Designing an antibody Fv against a YozE SAM-like domain

A surface that mixes charged, polar and greasy side chains poses a matching problem. A binder has to cover the nonpolar patches while finding partners for the polar groups it takes away from water. Here the surface was a mostly helical site on a YozE SAM-like domain-containing protein from Rhodobacterales, and the binder was an antibody Fv. Nothing was measured in the laboratory: all structures and binding effects were computed.

Target sequence: MTWKNTTDDLAAWFTRLQSRFPYLDDSAMPHATRGRARFEAYLAQTHNLSLTEAHEEVDDFLYIESLIREADDSTEAA

Starting Fv: VH: QVQLQESGAEVMKPGASVKISCKATGYTSKFLSIEWVKQRPGHGLEWIGEILPGGWLKYYNEKFKGKATFTADTSSNTAYMQLSSLTSEDSAVYYCARWHSGEEYWGQGTTLTVSS VL: DIELTQSPATLSVTPGDSVSLSCRASQSGDFPLHWYQQKSHESPRLLIKYASILASGIPSRFSGSGSGTDFTLSINSVETEDFGMYFCQQLGETTITFGGGTKLEIK

Folding the sequences together gives this model.
């Protein structure tokens, strides 16, 4: 799942990011929308993580997003 | 309400250095990130670079590498830009800007005049 | 890296006219694009964020559209307070670029 693949509703997407990463505030959105590597650097700083830990956290977030997408796609098959 | 207050106008001689400050007030954020923009009289806006929260990540427009240096004091919500080896081409208004609550806030601008 | 070309450089109109301002990126990057207004002796003011979302307090006569490399700011029925400079801004991953600006002036 690509970072940008979930940007069709930016507000909803950013709300899910804030849900997952509780120390993000409204000033984080520009970093999130400018790319994954930039967001990971921002996340490392704001959540006291290493860059490796931030990368793993974003991997986990994207995994959860992929599960939500699978659930939505399966409603069409029924 | 967030306000960005820049330091006052400066008149400098060629070859000198200057340090412009940008203090965020009216909102206490845990993390300060600031963009810096140059505008020469009668010209458009030119991005100089930005400093990310905590002050350890910085991005510079290649044109300004060696000219501009960013620092920040997160405890006072103040960002700084130092311009070195000043020339007449550095005469401009310098803005700081910050994204907050879905909006971009701008300082009032710092006018720098470099003349002999 | 990415260049933004705004056109026209100057647009002369009568209040009540509807206008469109163009911003073209040299490459598609799916990066955020914002529009700003700047009046004489003032700091820039955010008008449109993320190509099409109206900023807080901006009148509904302003709208933005476009994606990829071609972006448009539209003003429906220009008011006298709308005259001034308009800039587009694109936010790349590590760089930010401004367009050269379009001056909206009274005819």
């Amino acid at each position: 799942m690509t970072w940008k693949n979930t940007t069709d509703d930016l507000a909803a997407w950013f709300t899910r990011l804030q849900s997952r990463f509780p120390y993000l505030d409204d000033s984080a959105m520009p970093h999130a929308t400018r790319g994954r590597a930039r967001f990971e650097a921002y996340l490392a700083q704001t959540h006291n993580l290493s860059l490796t830990e931030a990368h793993e956290e974003v991997d986990d977030f994207l995994y959860i997003e992929s599960l939500i997408r699978e659930a939505d796609d399966s409603t069409e098959a029924a | 309400q967030v306000q960005l207050q820049e330091s006052g106008a400066e008149v400098m001689k060629p070859g000198a250095s200057v340090k412009i400050s940008c203090k965020a007030t009216g909102y206490t954020s845990k993390f300060l990130s600031i963009e810096w923009v140059k505008q020469r009289p009668g010209h458009g806006l030119e991005w100089i670079g930005e400093i990310l929260p905590g002050g350890w990540l910085k991005y510079y427009n290649e044109k300004f590498k060696g000219k501009a240096t960013f620092t920040a004091d997160t405890s006072s919500n103040t960002a700084y830009m130092q311009l070195s080896s000043l020339t007449s081409e550095d005469s401009a208004v310098y803005y700081c800007a910050r994204w907050h609550s879905g909006e971009e806030y701008w300082g009032q601008g710092t006018t720098l005049t470099v003349s002999s | 890296d990415i260049e933004l070309t705004q056109s026209p450089a100057t647009l002369s109109v009568t209040p009540g006219d509807s206008v469109s301002l163009s911003c073209r990126a040299s490459q598609s990057g799916d990066f955020p694009l914002h529009w700003y207004q700047q009046k004489s002796h003032e700091s820039p003011r955010l008008l449109i964020k993320y190509a099409s979302i109206l900023a807080s307090g901006i009148p509904s006569r302003f709208s933005g559209s476009g994606s990829g490399t071609d972006f448009t700011l539209s003003i429906n029925s220009v008011e006298t307070e709308d005259f001034g400079m308009y800039f587009c801004q694109q936010l790349g991953e590590t760089t930010i670029t401004f367009g050269g600006g379009t001056k909206l002036e009274i005819k």

Residues are numbered sequentially along each chain, and Fv residues are labelled heavy or light. Each mutant was built on and compared with the baseline, the best design up to that point.

Heavy S101N replaced a CDR-H3 serine that hydrogen-bonded to target D26 and lay against it. Predicted affinity was essentially unchanged, and the starting design remained the baseline. The asparagine only grazed D26, which suggested that the serine's bond was worth little.

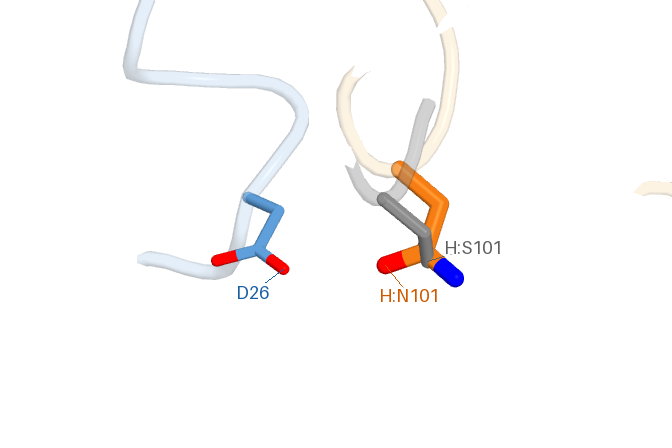
Heavy S101N beside target D26, with the old side chain gray, the new one orange and target residues blue. These views use one predicted model apiece and draw its polar contacts as dashes; the text follows the consensus of the predictions, so the two can differ.

Heavy L52E, heavy S101T and light L91S came together, at positions touching target H31, D26 and R34, respectively. The set was computed to be neutral and was not kept. The pose shifted: heavy E52 hydrogen-bonded to target H31, heavy T101 met M29, and light S91 bonded to the R34 backbone. Heavy E35 took over a salt bridge to target R34 from heavy E50, and heavy S29 lost target D25, so gains may have cancelled losses.

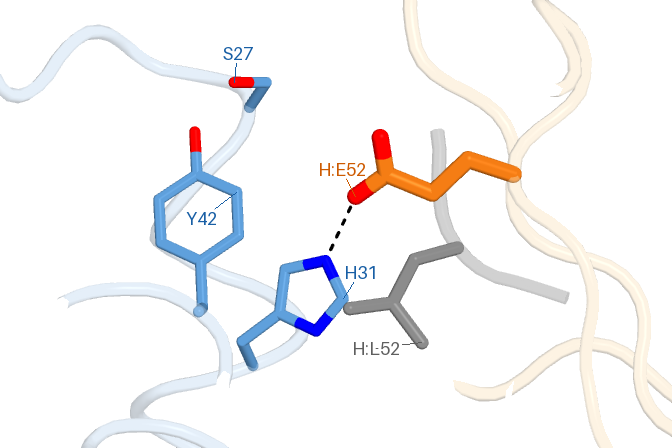
Heavy L52E with target S27, H31 and Y42, the old binder laid onto the new pose.

Heavy S33A and L57N altered a serine that brushed target H31 and a leucine resting on target A41. No real gain or loss was predicted, and the baseline stood. The alanine contacted target S27 and A28, and the asparagine Y42, but contacts with target K4 and T46 disappeared. This looked like another even trade.

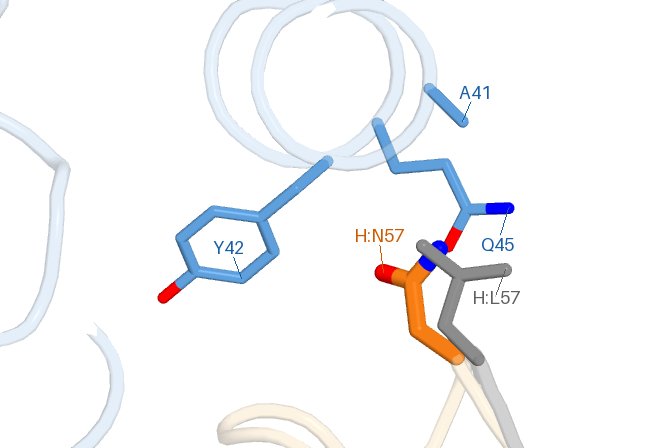
Heavy L57N with target A41, Y42 and Q45, the old binder laid onto the new pose.

Heavy G102W put a large aromatic ring where a CDR-H3 glycine had scarcely reached target D26. It was expected to enhance affinity and became the baseline. The tryptophan lay against target L10, A11 and M29, probably burying a nonpolar patch that glycine could not cover.

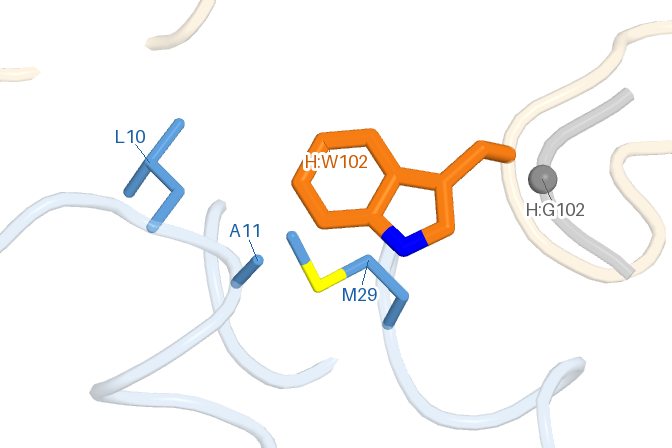
Heavy G102W with target L10, A11 and M29.

Heavy S29T and S33R changed the serine bonded to target D25 and the one skirting target H31. The result was a large predicted loss, and the mutant was dropped. Threonine kept the D25 bond, while arginine pressed against target S27, A28 and H31, bonding to the histidine. The pose shifted, however, and heavy W102 lost target M29. The bulky arginine may have displaced the Fv, although it was not tested alone.

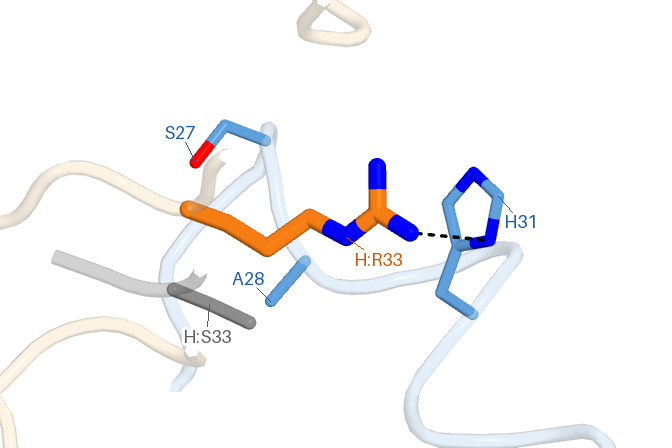
Heavy S33R with target S27, A28 and H31.

Heavy E50L and light D30N each removed a negative charge. The glutamate had formed salt bridges with target R34 and R38, and the aspartate, in this baseline, with target K4. Predicted affinity was far lower, and the pair was discarded. No reliable pose emerged, so new contacts could not be read. Leaving the target's positive charges without partners was a plausible cause.

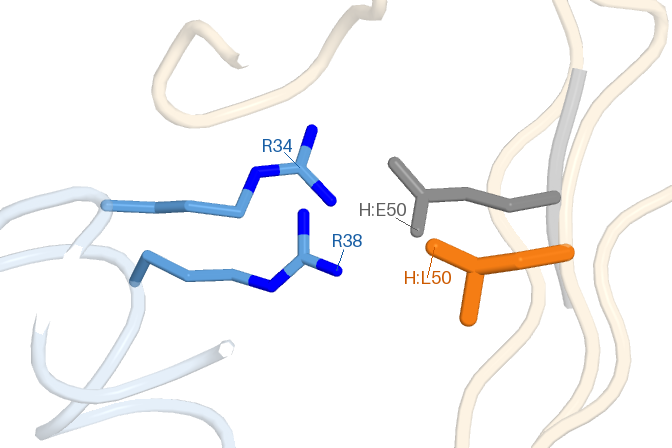
Heavy E50L with target R34 and R38.

Heavy G54D added a carboxylate at a CDR-H2 glycine on the fringe of target Q45. It was expected neither to help nor to hurt and was left out. The aspartate found no lasting partner on the target, which probably explained the indifference.

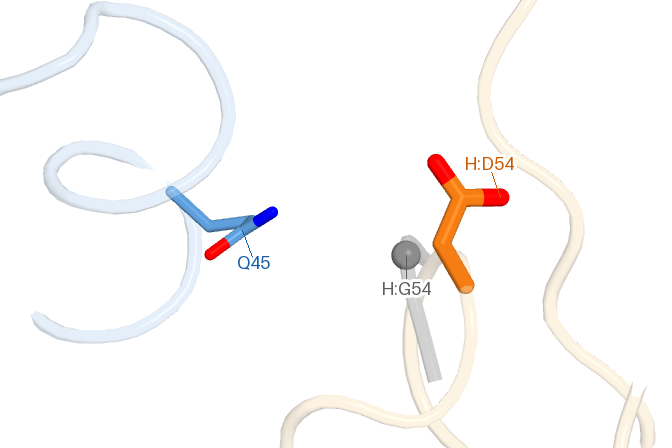
Heavy G54D with target Q45.

Heavy S29K, E50W and W99L replaced residues that bonded to target D25, paired with R34 and R38, and lay on P30, respectively. The combination was computed to be strongly unfavorable and was rejected. Again the complex could not be modelled with confidence. Loss of heavy E50 was common to both such cases, making it a suspect, but the other changes could have contributed.

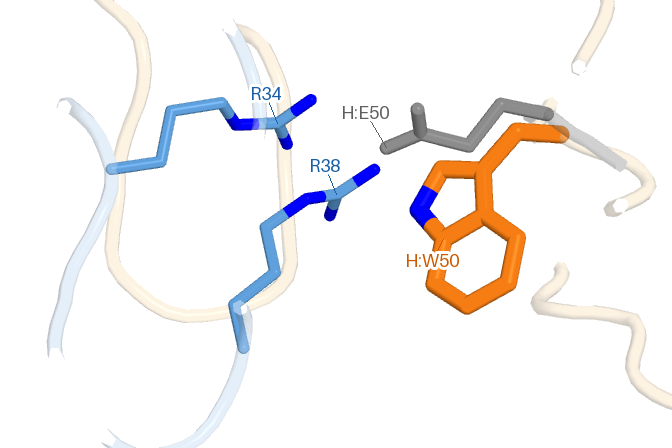
Heavy E50W with target R34 and R38, the mutant laid onto the earlier design's pose.

Heavy E50D shortened the acid facing target R34 and R38. With it, light Y50Q replaced a tyrosine that covered target L10, M29 and T33 and hydrogen-bonded to T33. Together they were expected to reduce affinity, so the baseline held. The aspartate preserved the salt bridges, whereas the glutamine retained only L10. Lost aromatic packing seemed the likelier cause, though the shorter acid could also have mattered.

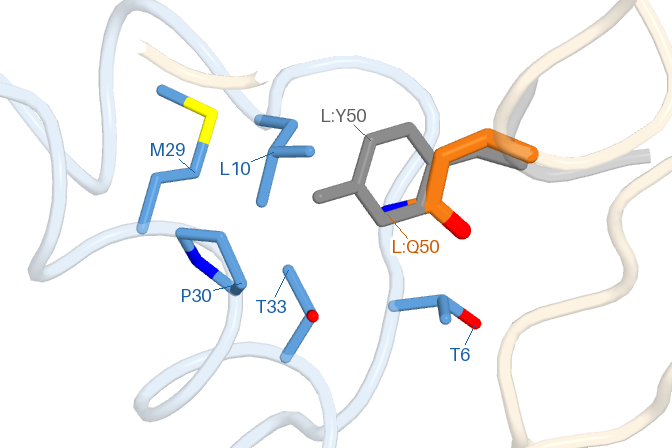
Light Y50Q with target T6, L10, M29, P30 and T33.

Heavy S101N was tried again, now beside heavy W102, with the serine still bonded to target D26. Predicted affinity hardly moved, and the serine stayed. The asparagine rested against D26 without a hydrogen bond, again implying that this bond was dispensable.

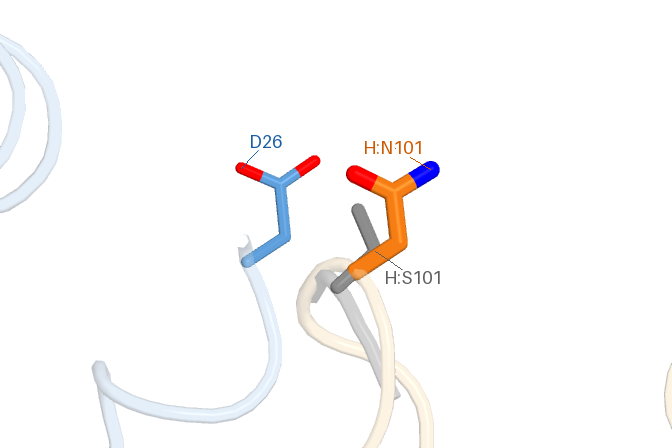
Heavy S101N with target D26.

Heavy L32A and W56G trimmed a leucine with no persistent target contact and a tryptophan lying on target Q45. This gave a predicted gain and a new baseline. The alanine and glycine only brushed target S27 and Q45, respectively. Nearby, however, the backbone of heavy F31 bonded to target Y42, and heavy L52 settled onto Y42 and Q45. Removing bulk may have let the loops seat better, though neither change could be credited separately.

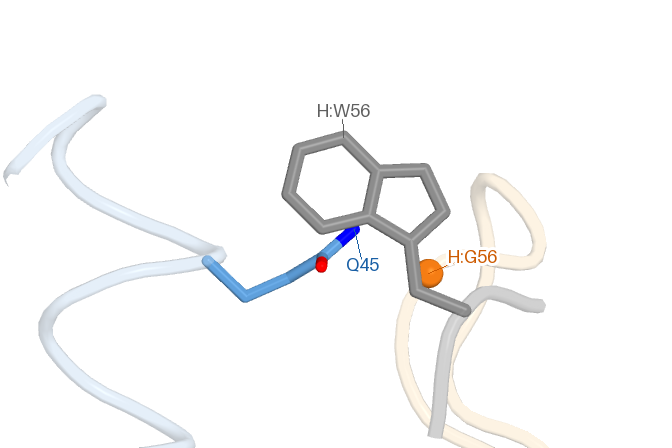
Heavy W56G with target Q45.

Heavy S101N returned with heavy E104Y and light I96A. By now the serine barely reached target D26, the glutamate had no regular contact, and the isoleucine leaned on target R34. Predicted affinity was higher, and all three were carried forward. Heavy N101 bonded to target D26 through its own backbone, heavy Y104 grazed target P30, and light A96 nearly let go of target R34. These sparse contacts did not clearly explain the gain.

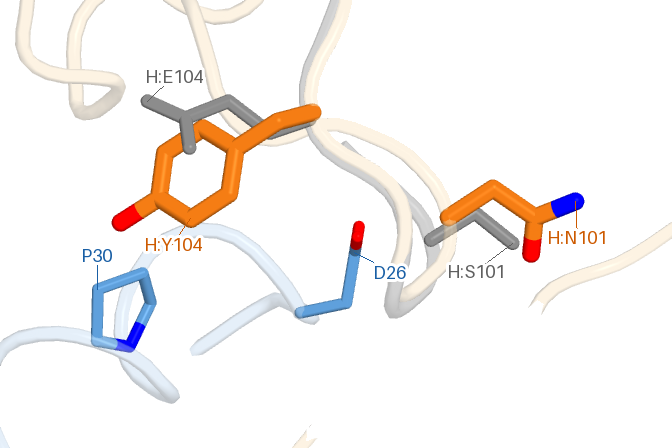
Heavy S101N and E104Y with target D26 and P30.

Light L54R introduced a charge at a CDR-L2 leucine that had no steady hold on the target. Its computed effect was negligible, and it was not adopted. The arginine made no stable contact either, presumably because the position lay outside the interface.

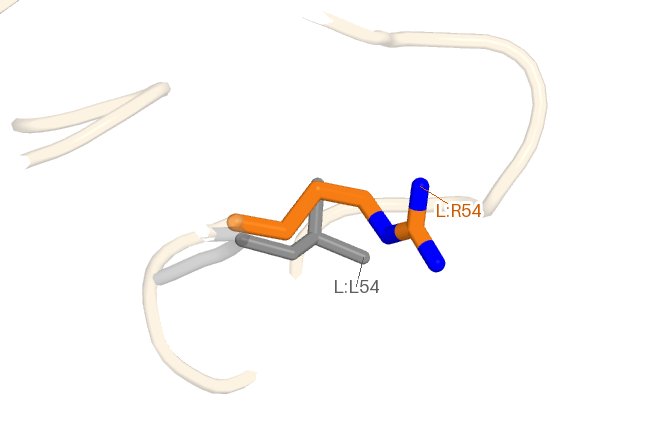
Light L54R, with no target residue close enough to be drawn.

Heavy G54D was revisited alongside light P32R. The glycine still skirted target Q45, and the proline sat against target T33 and R34. The pair was expected to help and became the baseline. This time the aspartate hydrogen-bonded to Q45, while the arginine bonded to the backbone of target K4 and T33 and kept the R34 contact. Arginine is well suited to donating bonds to backbone carbonyls, and the earlier removal of heavy W56 may have opened the way to Q45. Either change, or both, could have supplied the gain.

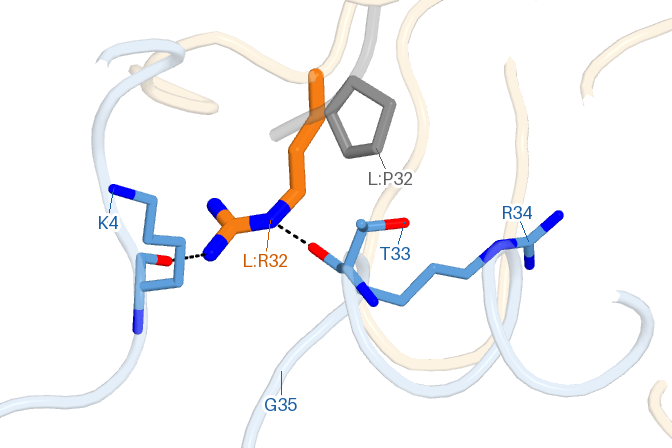
Light P32R with target K4, T33, R34 and G35.

Heavy S29N, at the serine bonded to target D25, was combined with light L54R, at the leucine outside the interface. Predicted affinity stayed level, as did the baseline. The asparagine bonded to target D25 and S27, the arginine again found no partner, and light F31 lost target K4. An added hydrogen bond may earn little when it merely replaces one to water.

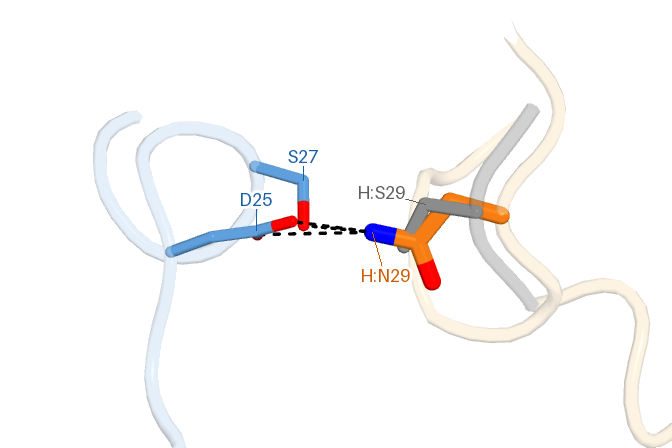
Heavy S29N with target D25 and S27.

Heavy S29Y and light Y50T replaced that same partner of target D25 and the tyrosine spanning target L10, M29 and T33. The mutant was computed to be unfavorable and was set aside. Heavy Y29 lay against target D25 and S27 without a hydrogen bond, light T50 scarcely reached target L10, and light F31 lost target N5 and T7. As with light Y50Q, losing the ring probably mattered, but it was not isolated.

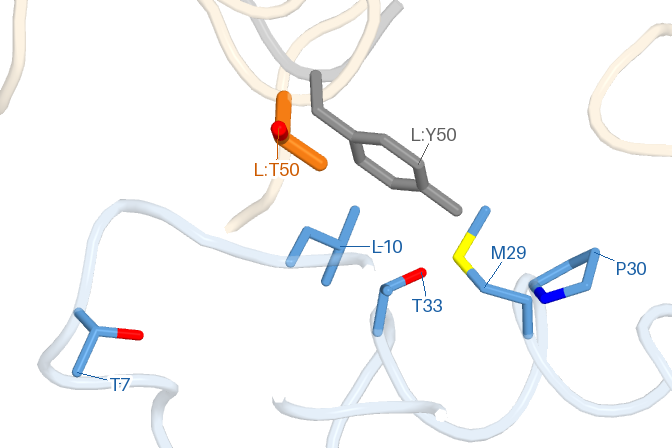
Light Y50T with target T7, L10, M29, P30 and T33.

The best design overall carried heavy L32A, G54D, W56G, S101N, G102W and E104Y, with light P32R and I96A. Its predicted affinity was far higher than that of the starting Fv, and its interface was modelled with confidence.

Final Fv: VH: QVQLQESGAEVMKPGASVKISCKATGYTSKFASIEWVKQRPGHGLEWIGEILPDGGLKYYNEKFKGKATFTADTSSNTAYMQLSSLTSEDSAVYYCARWHNWEYYWGQGTTLTVSS VL: DIELTQSPATLSVTPGDSVSLSCRASQSGDFRLHWYQQKSHESPRLLIKYASILASGIPSRFSGSGSGTDFTLSINSVETEDFGMYFCQQLGETTATFGGGTKLEIK

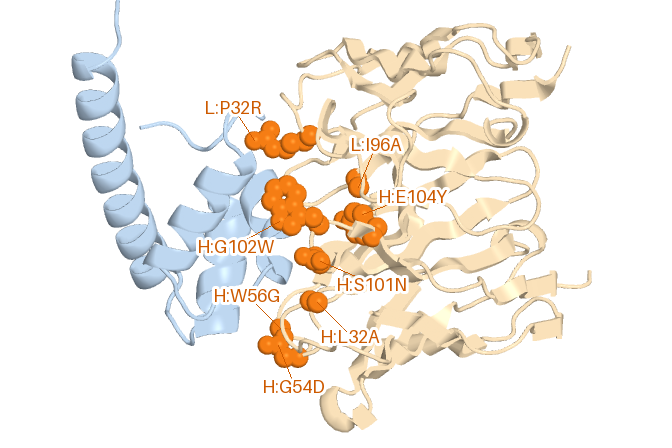
The whole final complex, with the target pale blue, the binder pale orange and side chains that differ from the start as orange spheres.

The predictions favored aromatic cover for the target's nonpolar patch: heavy W102 over L10, A11 and M29, the only gain traced to a single change, and light Y50 over L10, M29 and T33. They also favored an acid at heavy 50 facing target R34 and R38. On evidence from combined changes, they favored small residues at heavy 32 and 56, an aspartate at heavy 54 to bond with target Q45, and an arginine at light 32 to reach the target backbone. Small polar residues served at heavy 29 and 101, opposite target D25 and D26, with little to choose between serine and asparagine. The changes to avoid, each seen only in combination, were removing the charge at heavy 50, giving up the ring at light 50, and crowding heavy 33 with a long side chain.